Side-chain swaps in a minibinder against a Muribaculaceae N-acetyltransferase

Target N-acetyltransferase, possibly one domain of the protein: MMVQKQVWHRRTRYLIVTQNAATVQLELYKEPQDPDGVTAFICCLWVNEEERKHGHAGRLLDRAEEIAAREGHKRVHLEWCSLDSPQWVLEWYLRRGYEEQEFGHNSSLLVKELNQIK

Starting minibinder, 72 residues: SSKTKKFSSPVEELKDPKAFEIYLEQLLKHGVIVELFKQVLIKQYEEAKKNSESEFLEFASQISKIEIEIDD

The predicted pose of the binder on its target:
Amino acid sequence: MMVQKQVWHRRTRYLIVTQNAATVQLELYKEPQDPDGVTAFICCLWVNEEERKHGHAGRLLDRAEEIAAREGHKRVHLEWCSLDSPQWVLEWYLRRGYEEQEFGHNSSLLVKELNQIK
Amino acid sequence: SSKTKKFSSPVEELKDPKAFEIYLEQLLKHGVIVELFKQVLIKQYEEAKKNSESEFLEFASQISKIEIEIDD
């Protein structure tokens, strides 16, 4: 698994890549983002079609969550979009300990508490 | 265990899209990144360039001294 830390003015981005199979990004903010108070955000999760169902997405989420916890964040957020993603993906996030925090017209903001370490 | 791979190029050179792509090809050839990683960096480059000059310069400075942690 390859990880690049990118230090920006008001955020740090982690680019996480598993060989040529899958990728995710984690953004860590110095200040809580309005209106939902987001400080750690997982985005751009992508799995190569031929590599699907090999657990790559779960490993990427685990790594991003581990980084966020290591950097002192108590929770992580991600967005599920009903226009781009099937219902079973939302249910998969829920099984991984995410909960729906906010609802938009075509999306849900999901949150997972990270204070349960070990 | 994990390893860190490092590579660098002057920020000013990365402003040219052709020079940026050549830099990424060198990263591939030296095993610093893989093809999927390159594709994501290209997308980030184009997005930052489209957003603002300030965001682009921040992105370029991050790639100028690239460090990759590789986990087993």

The site consists mainly of target strands and adjoining loops. Binder helix 3 lies against target Leu15, Val17 and Asn20, helix 4 meets target Trp8, and the binder's last strand pairs with target Met1 and Val3. All structures and changes in binding described here are predicted, not measured.

1. The swap p.Gln62Asn shortens a helix 4 residue that touches target Gln6 and Val7 and hydrogen-bonds to the Val7 backbone. The modelled interface improves, and this mutant becomes the running best. Asn62 keeps those contacts and adds a backbone hydrogen bond to target Gln4, so the shorter amide may let the chains settle closer.

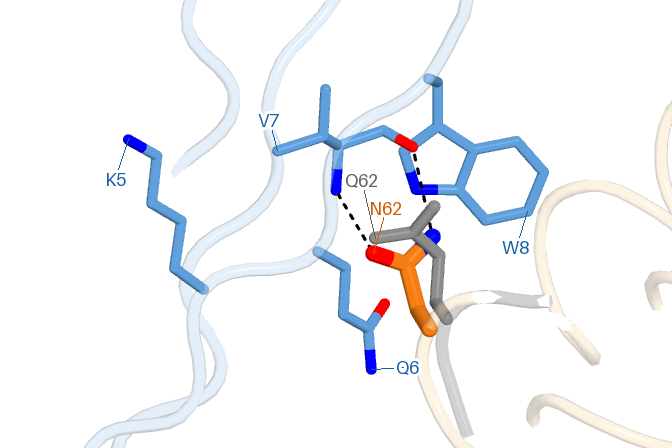
The p.Gln62Asn swap, with the old side chain gray, the new one orange, and target Lys5, Gln6, Val7 and Trp8 blue. Throughout, dashed lines are the polar contacts of just the one model drawn; the text follows the consensus of the predictions, so the two can differ.

2. In helix 4, p.Glu55Arg reverses the charge of a residue resting against target Trp8. Predicted affinity decreases, and Glu55 stays. Arg55 only grazes the ring, and binder Gln44 loses its hydrogen bond to target Gln25. Repulsion from nearby target Arg11 may contribute.

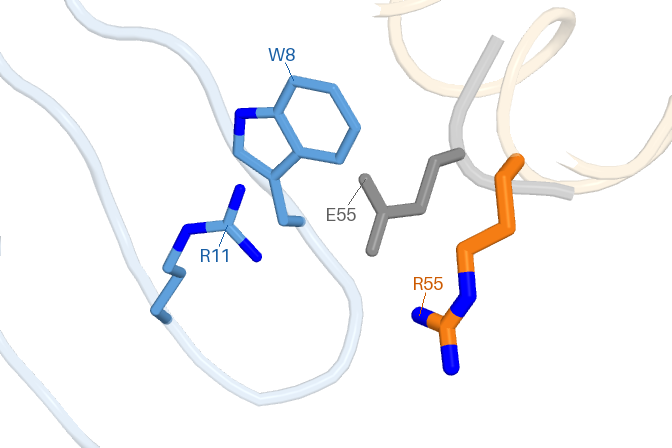
The p.Glu55Arg swap beside target Trp8 and Arg11.

3. The swap p.Ile68Leu moves the branch point of a strand residue that contacts target Met2 and Gln4. The mutant scores below the running best and is dropped. Leu68 reaches only Gln4, suggesting that isoleucine's shape, which also suits strands, fits better against Met2.

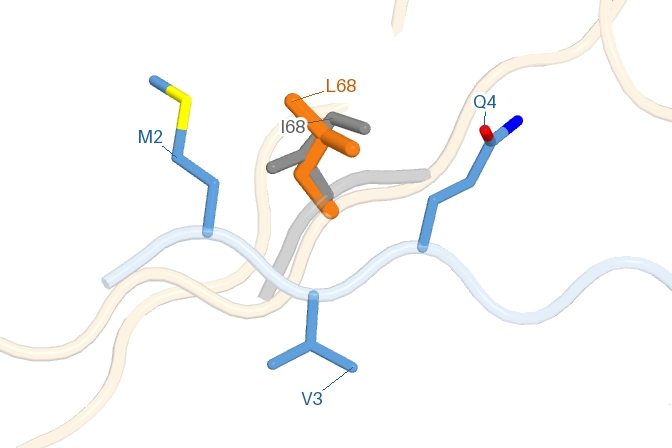
The p.Ile68Leu swap with target Met2, Val3 and Gln4.

4. This mutant combines p.Gln44Asn and p.Asp71Ser. Gln44, in helix 3, hydrogen-bonds to target Gln6 and Gln25, while strand residue Asp71 pairs with the target Met1 backbone and forms a salt bridge with target Arg63. Predicted binding is about the same, and neither swap is kept. Asn44 trades its hydrogen bonds for contact with target Leu15, and Ser71 retains only the backbone pairing. The lost interactions may be dispensable, or the swaps may offset each other.

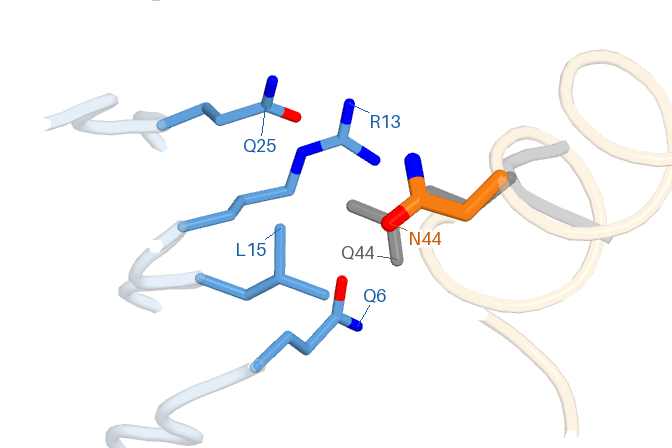
The p.Gln44Asn swap among target Gln6, Arg13, Leu15 and Gln25.

5. The swaps p.Gln44Tyr and p.Glu55Phe put aromatic rings in place of the glutamine bonded to target Gln6 and Gln25 and the glutamate against target Trp8. By the model, the mutant is far less likely to bind, and it is discarded. It cannot be placed reliably on the target, so contacts offer no explanation, and neither swap can be blamed alone.

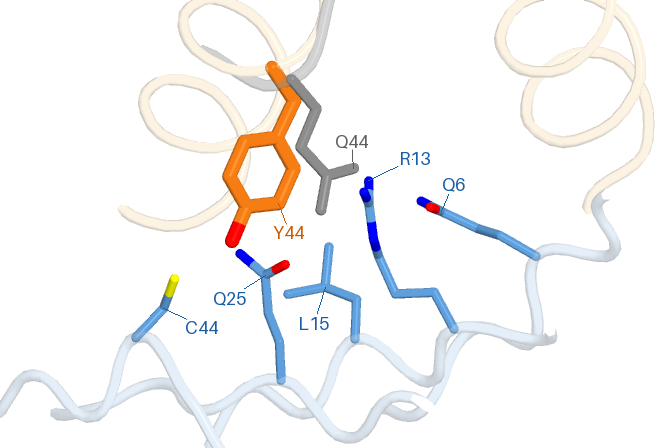
The p.Gln44Tyr swap, laid onto the earlier design's pose, near target Gln6, Arg13, Leu15 and Gln25.

6. With p.Ile68Phe, a ring replaces the strand isoleucine lying against target Met2 and Gln4. The modelled interface deteriorates sharply, so Ile68 remains. Phe68 still touches both partners, but binder Asn62 and Ile66 lose their contacts with target Gln4, and binder Gln44 loses its bond to target Gln25. The bulkier side chain probably displaces other parts of the interface.

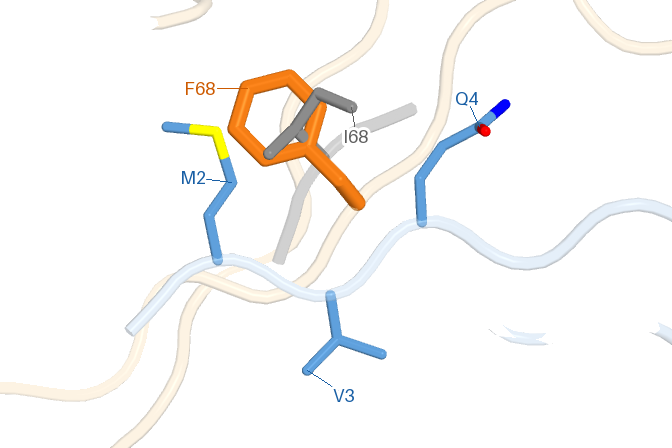
The p.Ile68Phe swap with target Met2, Val3 and Gln4.

7. The swaps p.Glu58Ala and p.Phe59Tyr alter helix 4 neighbours that both touch target Trp8, with Glu58 also hydrogen-bonding to the target His9 backbone. Predicted affinity increases, and both swaps join Asn62 in the running best. Both new residues contact Trp8, the His9 bond disappears, and binder Gln44 gains contact with target Arg13. Alanine may stabilise the helix, and tyrosine may suit a partly polar surface, but their effects are not separated.

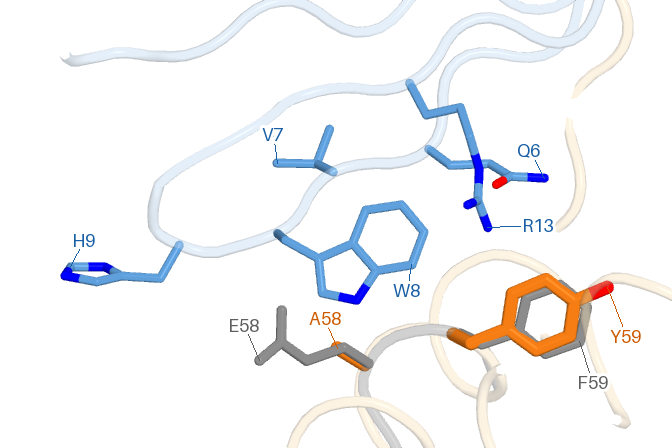
The p.Glu58Ala and p.Phe59Tyr swaps near target Trp8, His9 and Arg13.

8. The swap p.Ala58Gln lengthens the small side chain beside target Trp8. The mutant scores about level with the running best, which keeps Ala58. Gln58 touches target Trp8 and His9 and restores the bond to the His9 backbone, while binder Gln44 loses contact with target Arg13. That bond seems to bring little net benefit.

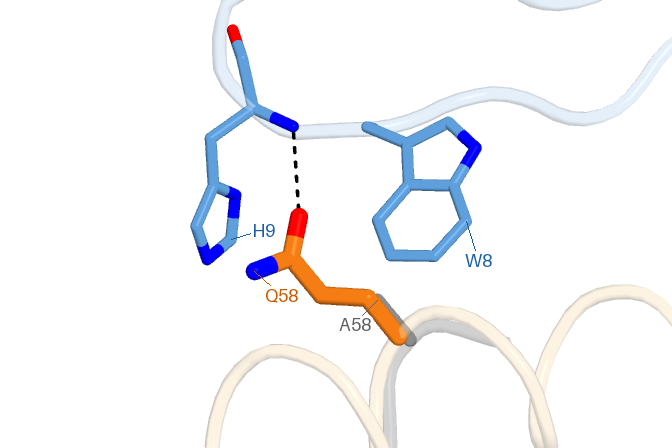
The p.Ala58Gln swap beside target Trp8 and His9.

9. This mutant carries p.Ile33Tyr and p.Asn62Tyr. Loop residue Ile33 only brushes target Met2, whereas Asn62 now touches target Gln6 and bonds to the target Val7 backbone. The pair is expected to hurt binding greatly and is not retained. No dependable bound arrangement emerges. Tyrosine might be too large for the close approach at position 62, though the loop swap could also be responsible.

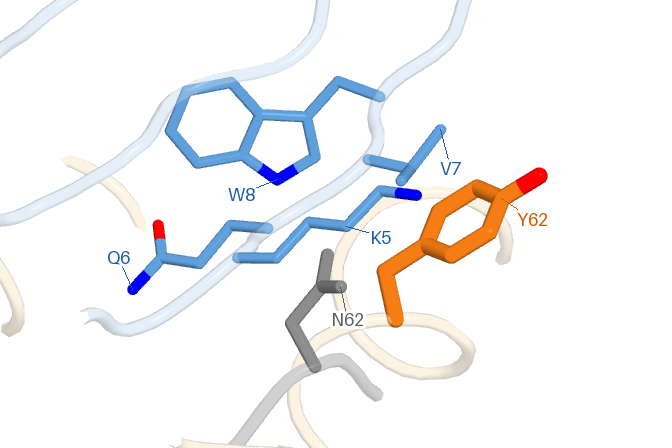
The p.Asn62Tyr swap with target Lys5, Gln6, Val7 and Trp8.

10. In helix 2, p.Leu28Ile changes a residue with no consistent target contact. Predicted affinity is essentially unchanged, and Leu28 stays. Ile28 is likewise off the interface, which probably explains the tolerance, although binder Leu36 loses contact with target Thr23.

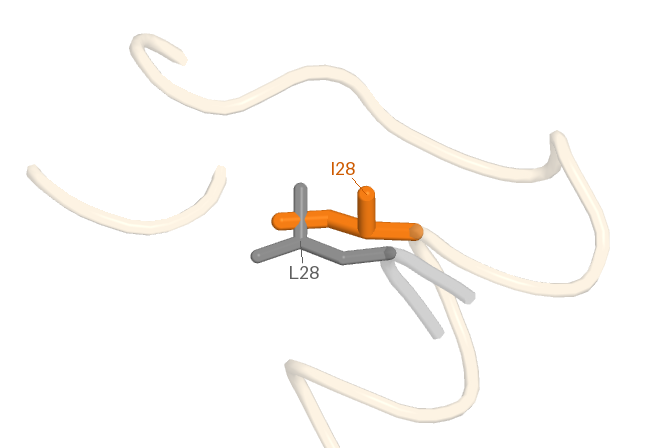
The p.Leu28Ile swap, with no target residue close enough to draw.

11. The swaps p.Val34Ser and p.Leu41Ser make two hydrophobic residues small and polar. Loop residue Val34 touches target Met2, Gln19 and Asn20, and Leu41 in helix 3 touches target Leu15. The modelled interface deteriorates, and both swaps are dropped. Ser34 gains a hydrogen bond to the Gln19 backbone but loses Asn20, Ser41 scarcely reaches Leu15, and binder Ile70 parts from Met2. The new bond apparently cannot repay the lost nonpolar packing.

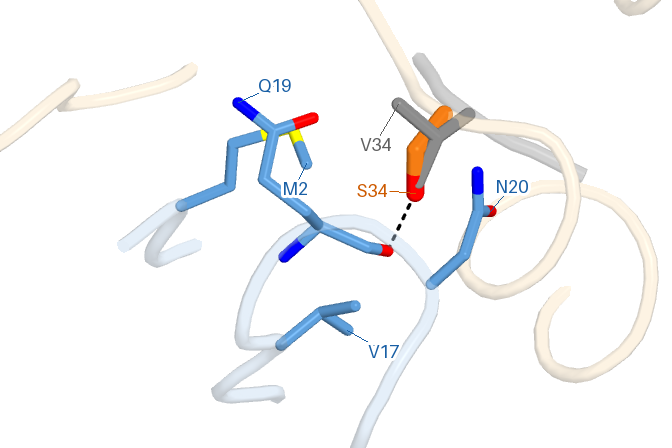
The p.Val34Ser swap among target Met2, Val17, Gln19 and Asn20.

12. With p.Tyr59Ile, a branched aliphatic side chain replaces the ring against target Trp8. The mutant is less likely to bind, by the model, so Tyr59 remains. Ile59 still meets Trp8, but binder Leu41 loses target Leu15, and binder Gln44 loses target Arg13 and Gln25. An aromatic ring here may help seat helix 3 as well as helix 4.

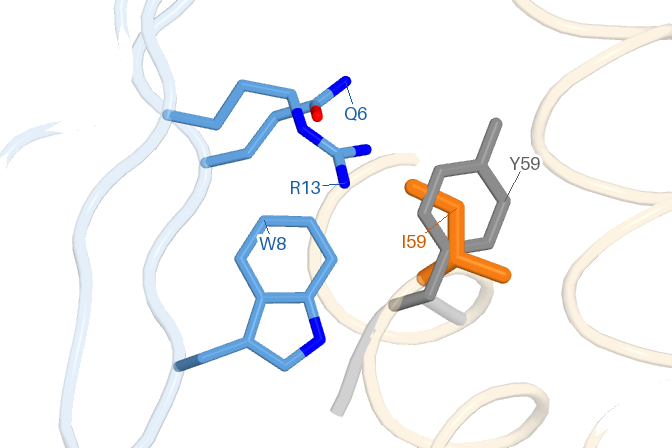
The p.Tyr59Ile swap near target Gln6, Trp8 and Arg13.

13. The swap p.Asp71Ile removes the charge from the residue that pairs with target Met1 and forms a salt bridge with target Arg63. Predicted binding holds steady, and Asp71 is kept. Ile71 preserves the backbone bond and rests against Arg63, suggesting that strand pairing matters more here than charge.

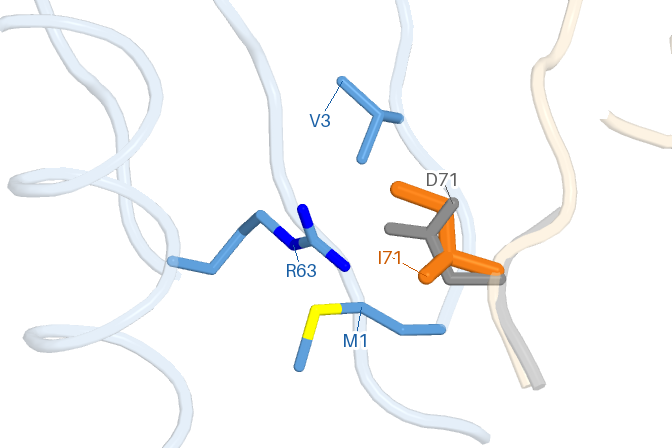
The p.Asp71Ile swap with target Met1, Val3 and Arg63.

14. In helix 3, p.Glu35Asp accompanies p.Leu36Gln. Both original residues make backbone hydrogen bonds to target Asn20, and Leu36 nestles among target Val17, Asn20, Ala22, Thr23 and Trp46. The mutant scores below the running best and is set aside. The Asn20 bonds survive, but Gln36 loses Ala22, binder Leu41 loses target Leu15, and binder Gln44 loses target Arg13 and Gln25. An amide probably suits this largely nonpolar patch poorly, although aspartate may also weaken the helix.

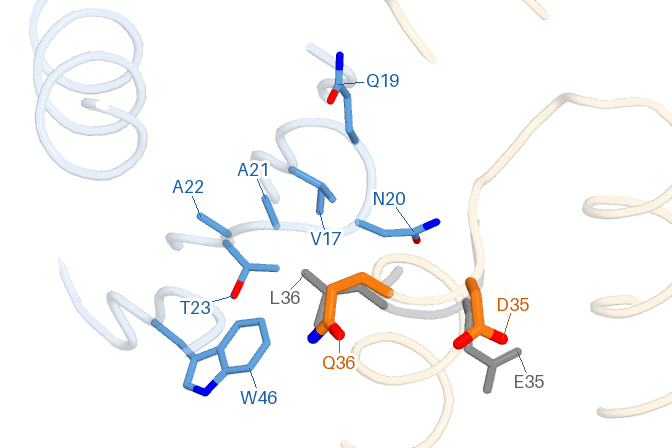
The p.Leu36Gln and p.Glu35Asp swaps near target Val17, Asn20, Ala22, Thr23 and Trp46.

15. The swaps p.Val34Thr and p.Leu36Glu replace the valine against target Met2, Gln19 and Asn20 and the leucine in the patch around target Val17 and Trp46. Predicted affinity decreases steeply, and neither is carried forward. The model finds no reliable placement for the binder. Burying a charge at position 36 is a plausible cause, but the threonine's share is unknown.

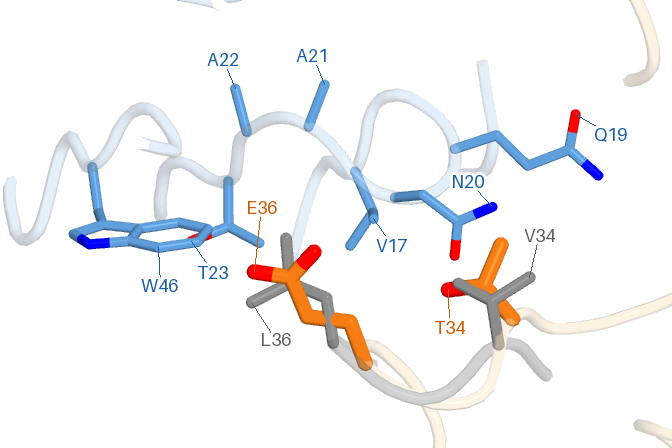
The p.Leu36Glu and p.Val34Thr swaps near target Val17, Gln19, Asn20 and Trp46.

16. The swap p.Asp71Trp puts a large ring in place of the aspartate linked to target Met1 and Arg63. It is expected neither to help nor to hurt, and Asp71 stays. Trp71 keeps the Met1 backbone bond and lies against target Val3 and Arg63. Every residue tried here preserves that bond, which may explain the tolerance.

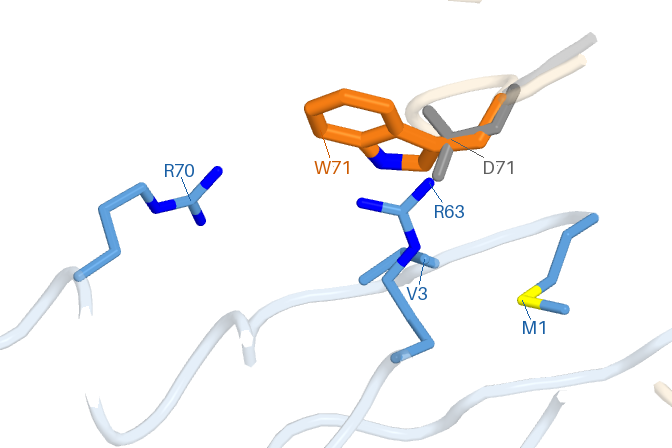
The p.Asp71Trp swap with target Met1, Val3, Arg63 and Arg70.

The best design overall carries p.Gln62Asn, p.Glu58Ala and p.Phe59Tyr. It scores far above the starting design, and its interface is predicted with confidence.

Final sequence: SSKTKKFSSPVEELKDPKAFEIYLEQLLKHGVIVELFKQVLIKQYEEAKKNSESEFLAYASNISKIEIEIDD

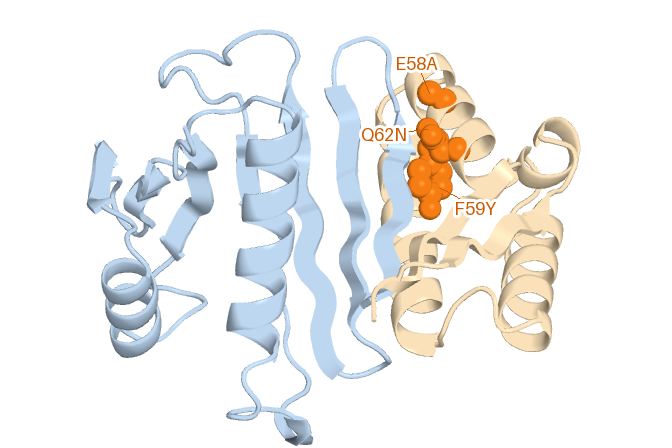
The final complex, with the target pale blue, the binder pale orange and the side chains that differ from the start as orange spheres.

Against this target, the predictions favor hydrophobic binder residues in and just before helix 3: Leu36 against target Val17 and Trp46, Val34 against target Met2, and Leu41 against target Leu15. Polar replacements here fare worse, though all come in paired swaps. Binder Phe37 and Val40 cover the same surface but are untested. In helix 4, the preference is for an aromatic residue at position 59 against target Trp8, alanine or glutamine at 58, and the short amide Asn62 at the target Val7 backbone. Binder Glu55, which forms a salt bridge with target Arg11 in the final model, is preferred to arginine.

Along the binder's last strand, the predictions favor isoleucine at 68 over leucine and especially phenylalanine, together with backbone pairing to target Met1 and Val3. The side chain at binder position 71 can vary widely. They also argue against glutamate at binder position 36 and aromatic rings at 33, 44, 55 and 62, at least in the combinations tried.